# Interface changes in a nanobody against a bacterial monooxygenase

The target is a bacterial monooxygenase.

Target sequence: MKLLQIDFKMKGPWGKEMSMAFEGLAKDIAAEEHLIWKIWTENEATEEAGGIYLWQNEEALDRYVIKHIARLNSFGITEINSKKFDVNIPLTEIDRGKL

Starting nanobody (VHH), numbered sequentially rather than by an antibody scheme: EVQLVESGGGLVQAGGSLRLSCAASGFTVSSYFMYWYRQAPGKQRVVVASIFKSGGAMYSNSVKGRFTISRDNAKNTVYLQMNSLKPEDTAVYYCARESFRGRKFSKHWGQGTQVTVSS

Predicted starting complex, target first:
């Protein structure tokens, strides 16, 4: 079980407009094999967007990162931060994090 | 063999419309992210529109509201409807399919079709 954090600079859209613009991509991501869930993140004030993803395994996460960064580059997004973490399961369960 | 054949380019007056077609063979268009790119003289090839496997679409800011990407799964063809054309839309337009095998990301490209918008 591995967690992926991605963020990047983006000029918009935000909020409801983001939801409408990216609905198709979100449905496609929902079909990714070995993805447990994704939280879509946005911060209009800092002009940043991204996601937090929980993966069943590291291999699936690593392959997805390569593909997704290339897609973001194809969309014209270039300043991408990507970090990979283990999950501390006992602490996450105490805090009622969804695993 | 994966092949992409663009058609529908030509000369058009500013404010006019064109519909580009990308006939695909060797794969099913609905199983891949499909793209339209364009390359103006002396510039890099840049994305114009994307269509996702689910049918959702994304557009560059320069064409949003004027261009529409779509597909016809029965004809295995991707389209780009271009309305309100401007001289700055003049470019070679390329259809592309992404390819992801192992850890290698690449694209399959068509030969391109020229679009020229005159004032």
């Amino acid at each position: 079980m591995k967690l992926l954090q991605i963020d990047f600079k983006m000029k918009g859209p935000w909020g409801k407009e983001m939801s409408m613009a990216f609905e198709g991509l979100a449905k496609d991501i929902a079909a990714e094999e070995h993805l447990i869930w994704k939280i879509w993140t946005e911060n209009e004030a800092t002009e940043e967007a991204g996601g937090i993803y929980l993966w069943q395994n590291e291999e699936a996460l690593d392959r997805y990162v390569i593909k997704h960064i290339a897609r973001l580059n194809s969309f014209g997004i270039t300043e991408i931060n990507s970090k990979k973490f283990d999950v501390n399961i006992p602490l996450t369960e105490i805090d009622r994090g969804k695993l | 063999e994966v092949q992409l054949v663009e058609s529908g380019g030509g000369l058009v007056q500013a404010g006019g419309s064109l519909r580009l077609s990308c006939a695909a063979s060797g794969f099913t268009v609905s199983s891949y992210f499909m793209y339209w790119y364009r390359q103006a003289p002396g510039k890099q090839r840049v994305v114009v529109a994307s269509i996702f496997k689910s049918g959702g679409a994304m557009y560059s800011n320069s064409v949003k509201g004027r261009f529409t990407i779509s597909r016809d799964n029965a004809k295995n063809t991707v389209y780009l409807q271009m309305n309100s054309l401007k001289p700055e839309d003049t470019a070679v337009y390329y259809c592309a399919r992404e390819s992801f095998r192992g850890r290698k990301f690449s694209k399959h490209w068509g030969q391109g079709t020229q679009v020229t918008v005159s004032s």

All structures here are computer models, and the binding effects are predicted from them, not measured.

## Trial 1: F33N

Note: F33N is expected to greatly weaken the complex. In the template (the best design so far), F33 of CDR1 rests against target L25, D28 and R71. With asparagine, the model finds no reliable placement for the nanobody, suggesting that a small polar group cannot replace the ring's nonpolar surface. The change is dropped.

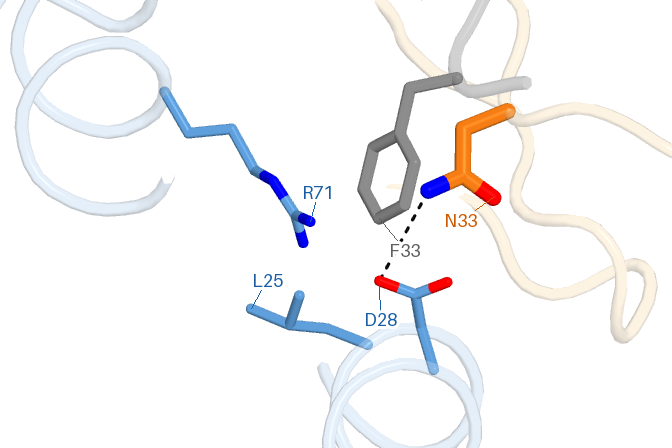
F33N beside target L25, D28 and R71, with the old side chain gray, the new one orange and target residues blue. Throughout, dashed lines are the polar contacts of just the one model drawn; the text follows the consensus of the predictions, so the two can differ.

## Trial 2: K53N+G56W+F100E

Next to the template, this variant is predicted to bind far worse. In CDR2, K53 originally lies against target D28, close to the like charge of target R71, and G56 grazes target G24. F100 in CDR3 covers target R63, I66 and K67. The variant has no dependable pose, so the damage cannot be assigned to one change. None is kept.

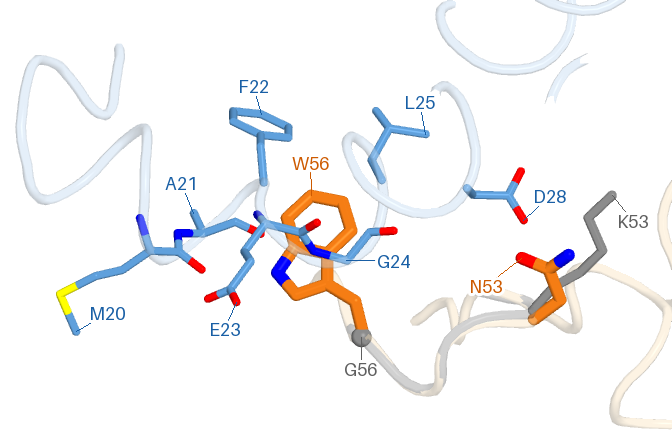
G56W and K53N laid onto the earlier pose, with target M20 through L25 and D28.

## Trial 3: F52D

Benchmarked against the template, F52D ranks far lower for predicted binding. F52 in CDR2 sits on a nonpolar patch formed by target G24, L25 and F75. Aspartate leaves the docking uncertain, probably because burying a charge there is costly. F52 stays.

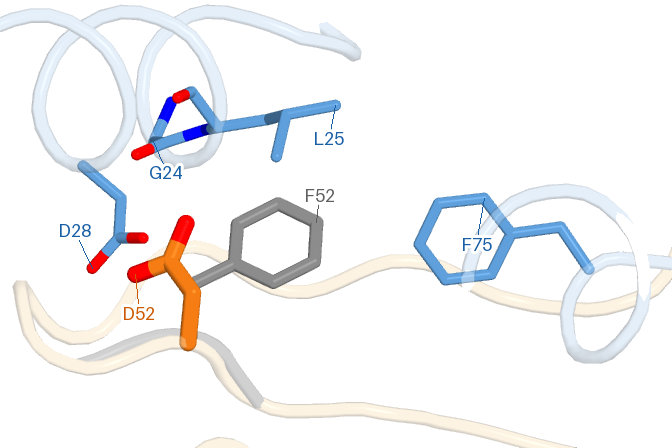
F52D laid onto the earlier pose, with target G24, L25, D28 and F75.

## Trial 4: F100E

Note: F100E alone is expected to weaken the complex. The CDR3 ring lies across target R63, I66 and K67, whereas glutamate makes no lasting contact. Despite its positive charges, this patch seems to favor a group that can lean on isoleucine and the carbon stems of arginine and lysine. F100 is retained.

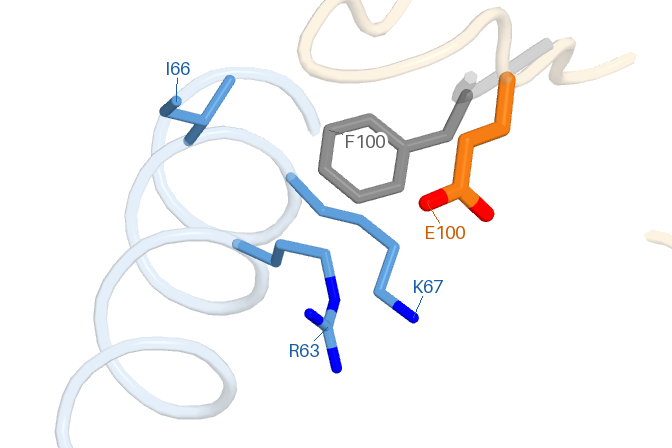
F100E with target R63, I66 and K67.

## Trial 5: A57T+R103W+F105W

Next to the template, this variant is predicted to bind better. In CDR3, R103 forms salt bridges with target E59 and D62 and touches I66. W103 trades those bridges for packing across target E59, D62, R63 and I66. W105 keeps F105's contact with target A70 and adds K67, while CDR2 position 57 only brushes target A21 before and after.

Elsewhere, binder K53 is no longer near the like charge of target R71, binder F100 loses target K67, and binder K107 loses its hydrogen bond to target S74. Broader aromatic packing may explain the gain, but no change is isolated. All three enter the template.

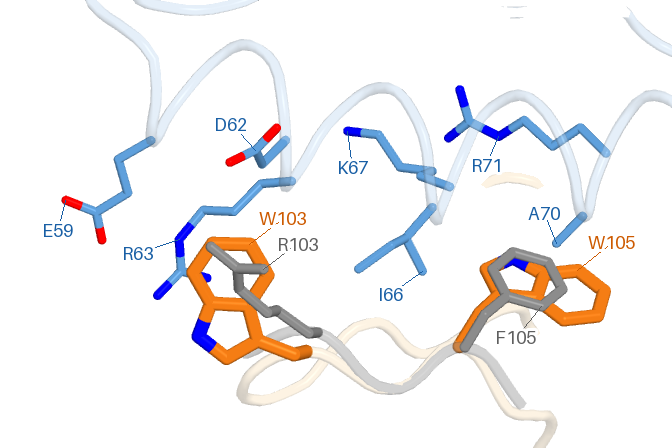
R103W and F105W with target E59, D62, R63, I66, K67, A70 and R71.

## Trial 6: F33L

Benchmarked against the new template, F33L ranks lower for predicted binding. Leucine keeps the CDR1 contact with target R71 but loses L25 and D28. Binder K53 and S54 lose hydrogen bonds to target D28 and G24, respectively, and framework V47 leaves target S74. New contacts, from binder F52 to target D28 and binder F100 to target K67, apparently do not compensate. Hydrophobicity without the ring's reach seems insufficient, so F33 stays.

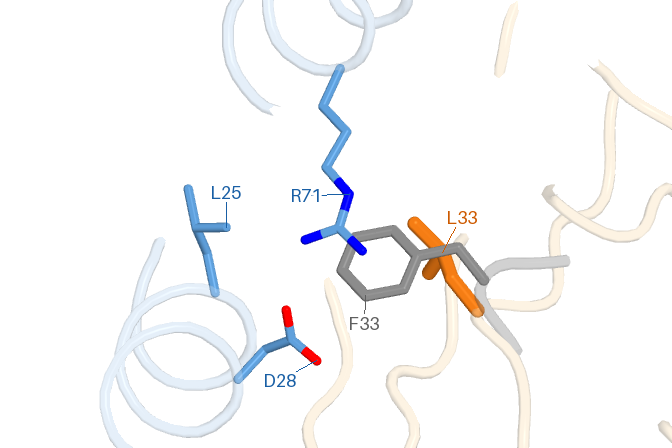
F33L with target L25, D28 and R71.

## Trial 7: E98L

Note: E98L is expected to weaken the complex severely. E98 in CDR3 forms a salt bridge with target R71, and with leucine the model cannot place the nanobody reliably. A likely reason is that the arginine needs a countercharge when the binder covers it. E98 stays.

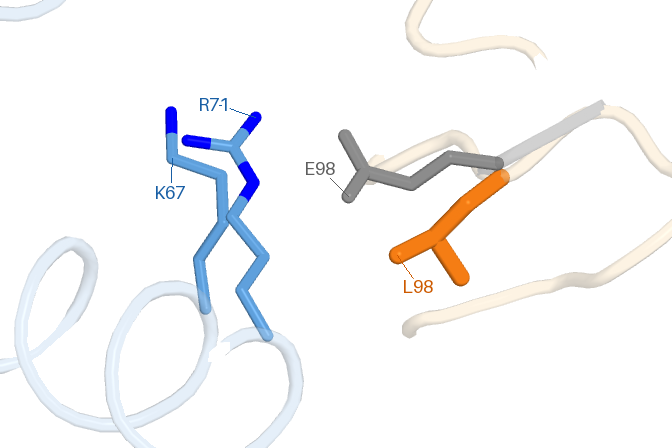
E98L laid onto the earlier pose, with target K67 and R71.

## Trial 8: M58Y

Next to the template, M58Y is predicted to bind far worse. M58 in CDR2 nestles against target F22 and F75. The variant docks differently, with Y58 against target R63 and K67. Flexible methionine may fit that aromatic patch in a way the rigid, bulkier tyrosine cannot. The change is discarded.

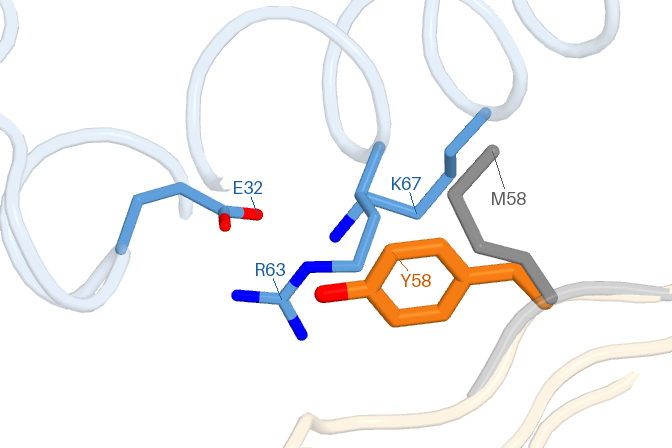
M58Y with target E32, R63 and K67, the old binder laid onto the new pose.

## Trial 9: W105F

Benchmarked against the template, the reversion W105F ranks higher for predicted binding. Either ring at this CDR3 position contacts target K67 and A70, but with phenylalanine, binder Y37 and K107 gain hydrogen bonds to target S74. The smaller ring may let its neighbors settle closer. The gain in trial 5 therefore appears to come from A57T+R103W, which are the only differences from the start in the new template.

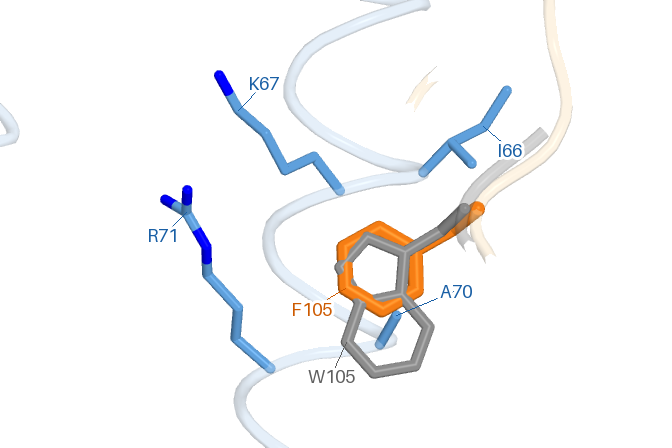
W105F with target I66, K67, A70 and R71.

## Trial 10: F33Y+Y35W+W103V

Note: this combination is expected to weaken the complex sharply. In CDR1, Y33 retains the phenylalanine's contacts and adds a hydrogen bond to target D28, while W35 presses on target R71, S74 and F75, which Y35 only skims. In CDR3, V103 keeps just target I66 from the tryptophan's footprint. Binder F100 also loses target R63 and I66, and binder F105 loses target K67. The CDR3 losses may outweigh the added contacts, or the larger CDR1 rings may crowd the interface. The template stands.

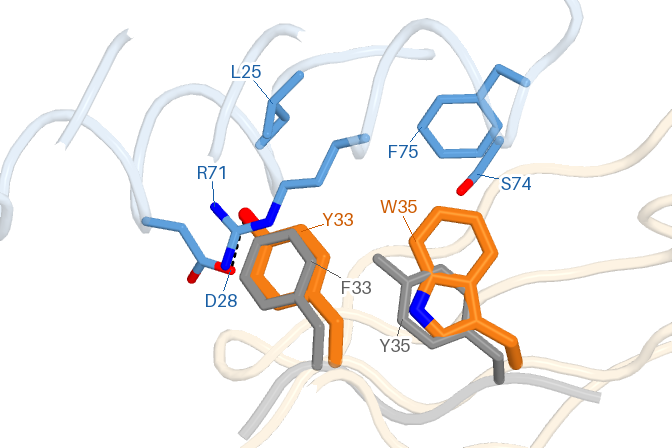
F33Y and Y35W with target L25, D28, R71, S74 and F75.

## Trial 11: F52N+W103R+K104R

Next to the template, this variant is predicted to bind much worse. N52 gives up the CDR2 ring's hold on target G24 and L25, instead touching and hydrogen bonding to D28. In CDR3, R103 pairs with target D62 and touches I66 but covers less than tryptophan, and position 104 has no stable contact either way. Binder F100 again loses target R63 and I66, and binder F105 loses target K67. Removing aromatic packing from both loops is a plausible cause. Nothing is carried forward.

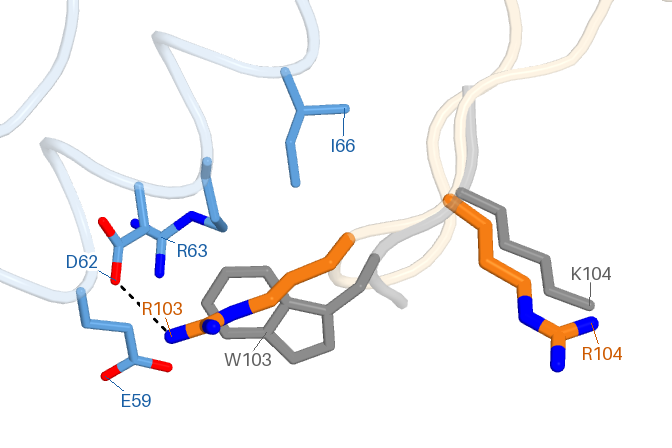
W103R and K104R with target E59, D62, R63 and I66.

## Trial 12: M58E+G102D+K107S

Benchmarked against the template, this variant ranks far lower for predicted binding. The pose shifts, taking CDR2 position 58 from target F22 and F75 to R63, I66 and K67. In CDR3, G102's backbone hydrogen bond to target R63 disappears, D102 finds no steady partner, and position 107 hydrogen bonds to target D28 instead of S74. A charge probably suits the aromatic patch poorly, though the changes are not separated. All are dropped.

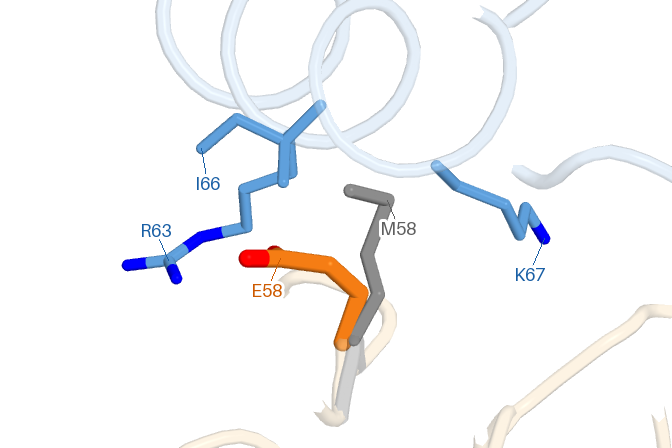
M58E with target R63, I66 and K67, the old binder laid onto the new pose.

## Trial 13: F33V

Note: F33V is expected to greatly weaken the complex. Where the CDR1 ring spans target L25, D28 and R71, valine only grazes the last two. As with leucine, the problem appears to be reach, and valine is shorter still. F33 remains.

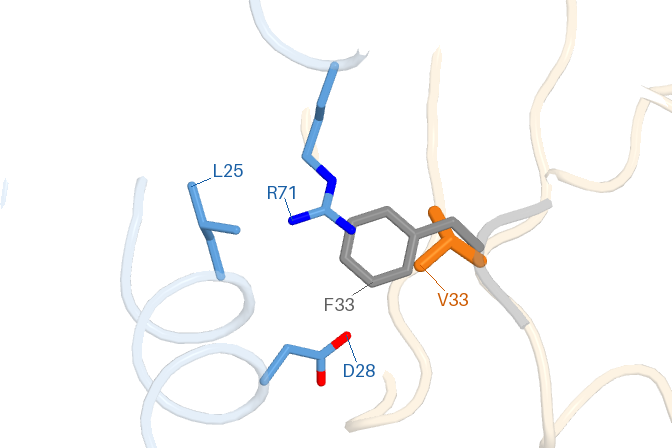
F33V with target L25, D28 and R71.

## Trial 14: Y35Q+F52M+K53R

Next to the template, this variant is predicted to bind far worse. Beforehand, Y35 of CDR1 lightly touches target R71, S74 and F75. In CDR2, F52 covers target G24 and L25, and K53 meets target D28 through packing and a backbone hydrogen bond. No trustworthy pose emerges afterward, so the loss of the rings is only a possible explanation. The template is unchanged.

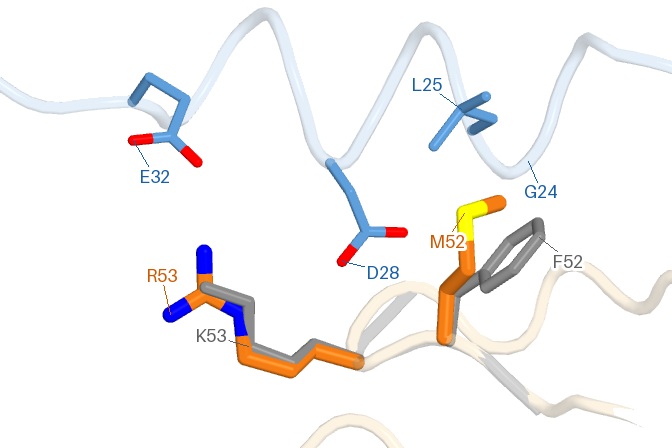
F52M and K53R laid onto the earlier pose, with target G24, L25, D28 and E32.

## Trial 15: F33Q+G56N+E98D

Benchmarked against the template, this variant ranks much lower for predicted binding. It replaces the CDR1 ring on target L25, D28 and R71, adds a CDR2 side chain near target G24, and shortens the CDR3 acid paired with target R71. The docking becomes unreliable, perhaps because that arginine's packing and salt bridge are disturbed together. The changes are set aside.

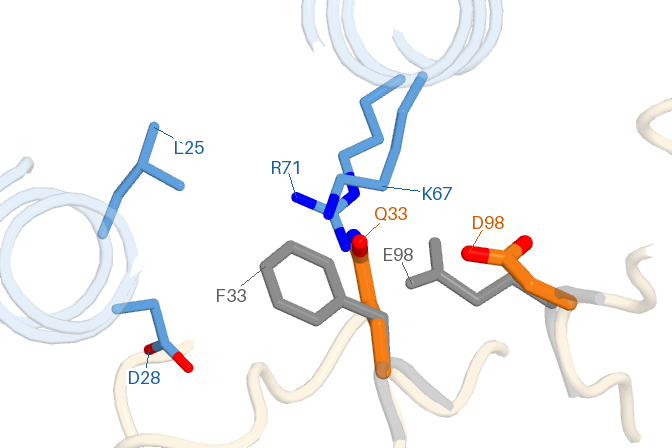
F33Q and E98D laid onto the earlier pose, with target L25, D28, K67 and R71.

## Trial 16: Y35N

Note: Y35N is expected to weaken the complex severely. Y35 in CDR1 only skims target R71, S74 and F75, yet the variant adopts another pose, with N35 faintly touching target K67. Such light contacts do not explain so large a loss, although the ring may support neighboring binder side chains. Y35 stays.

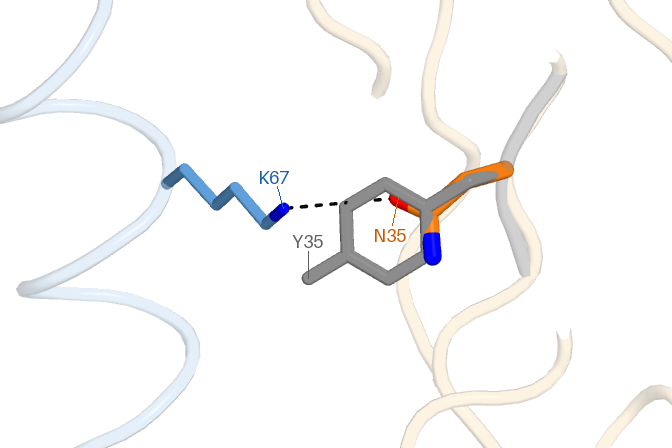
Y35N with target K67, the old binder laid onto the new pose.

## Trial 17: K107Y

Next to the template, K107Y is predicted to bind better. The CDR3 lysine hydrogen bonds to target S74, which tyrosine merely brushes, and binder Y37 loses its bond to that serine too. Binder E98, however, now lies against target R71 in addition to forming the salt bridge. The benefit may be indirect, since the tyrosine's own contacts do not account for it. The change is kept.

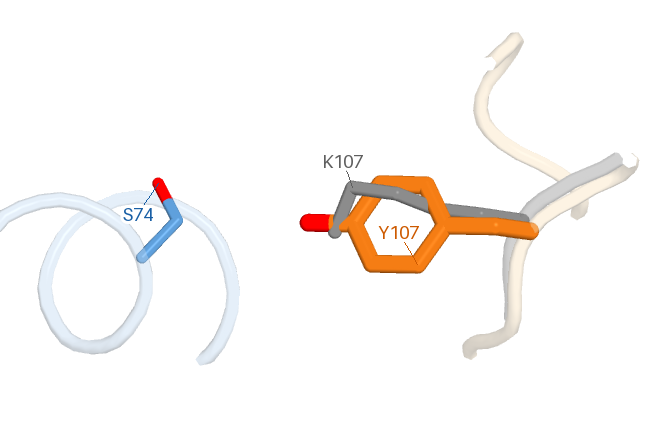
K107Y with target S74.

## The final design and what the predictions favor

The best design carries A57T+R103W+K107Y. It has a confidently modelled interface and is predicted to bind far better than the start.

Final sequence: EVQLVESGGGLVQAGGSLRLSCAASGFTVSSYFMYWYRQAPGKQRVVVASIFKSGGTMYSNSVKGRFTISRDNAKNTVYLQMNSLKPEDTAVYYCARESFRGWKFSYHWGQGTQVTVSS

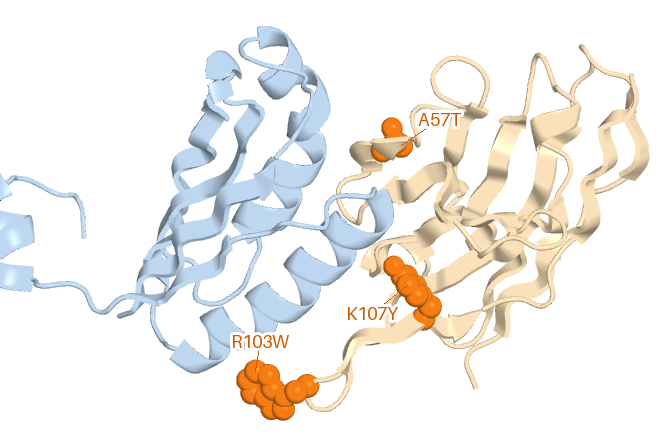
The final complex, with the target pale blue, the binder pale orange and the side chains changed by A57T+R103W+K107Y as orange spheres.

On this helical site, the predictions favor broad nonpolar packing around a salt bridge from binder E98 to target R71. They prefer phenylalanine at binder position 33 over target L25, D28 and R71, phenylalanine at 52 over target G24 and L25, and flexible methionine at 58 against target F22 and F75. In CDR3, they favor the rings of F100, W103 and F105 along the target surface from E59 to A70, charged though it is. Tyrosine is preferred at binder positions 35 and 107 despite little direct contact. The effects of A57T and R103W remain unseparated.

The predictions argue against smaller or polar replacements at binder positions 33, 35 and 52, against acids at 52 and 100, and against removing the charge at 98. Extra bulk is no general remedy either, since tyrosine at 58 and tryptophan at 105 are both disfavored.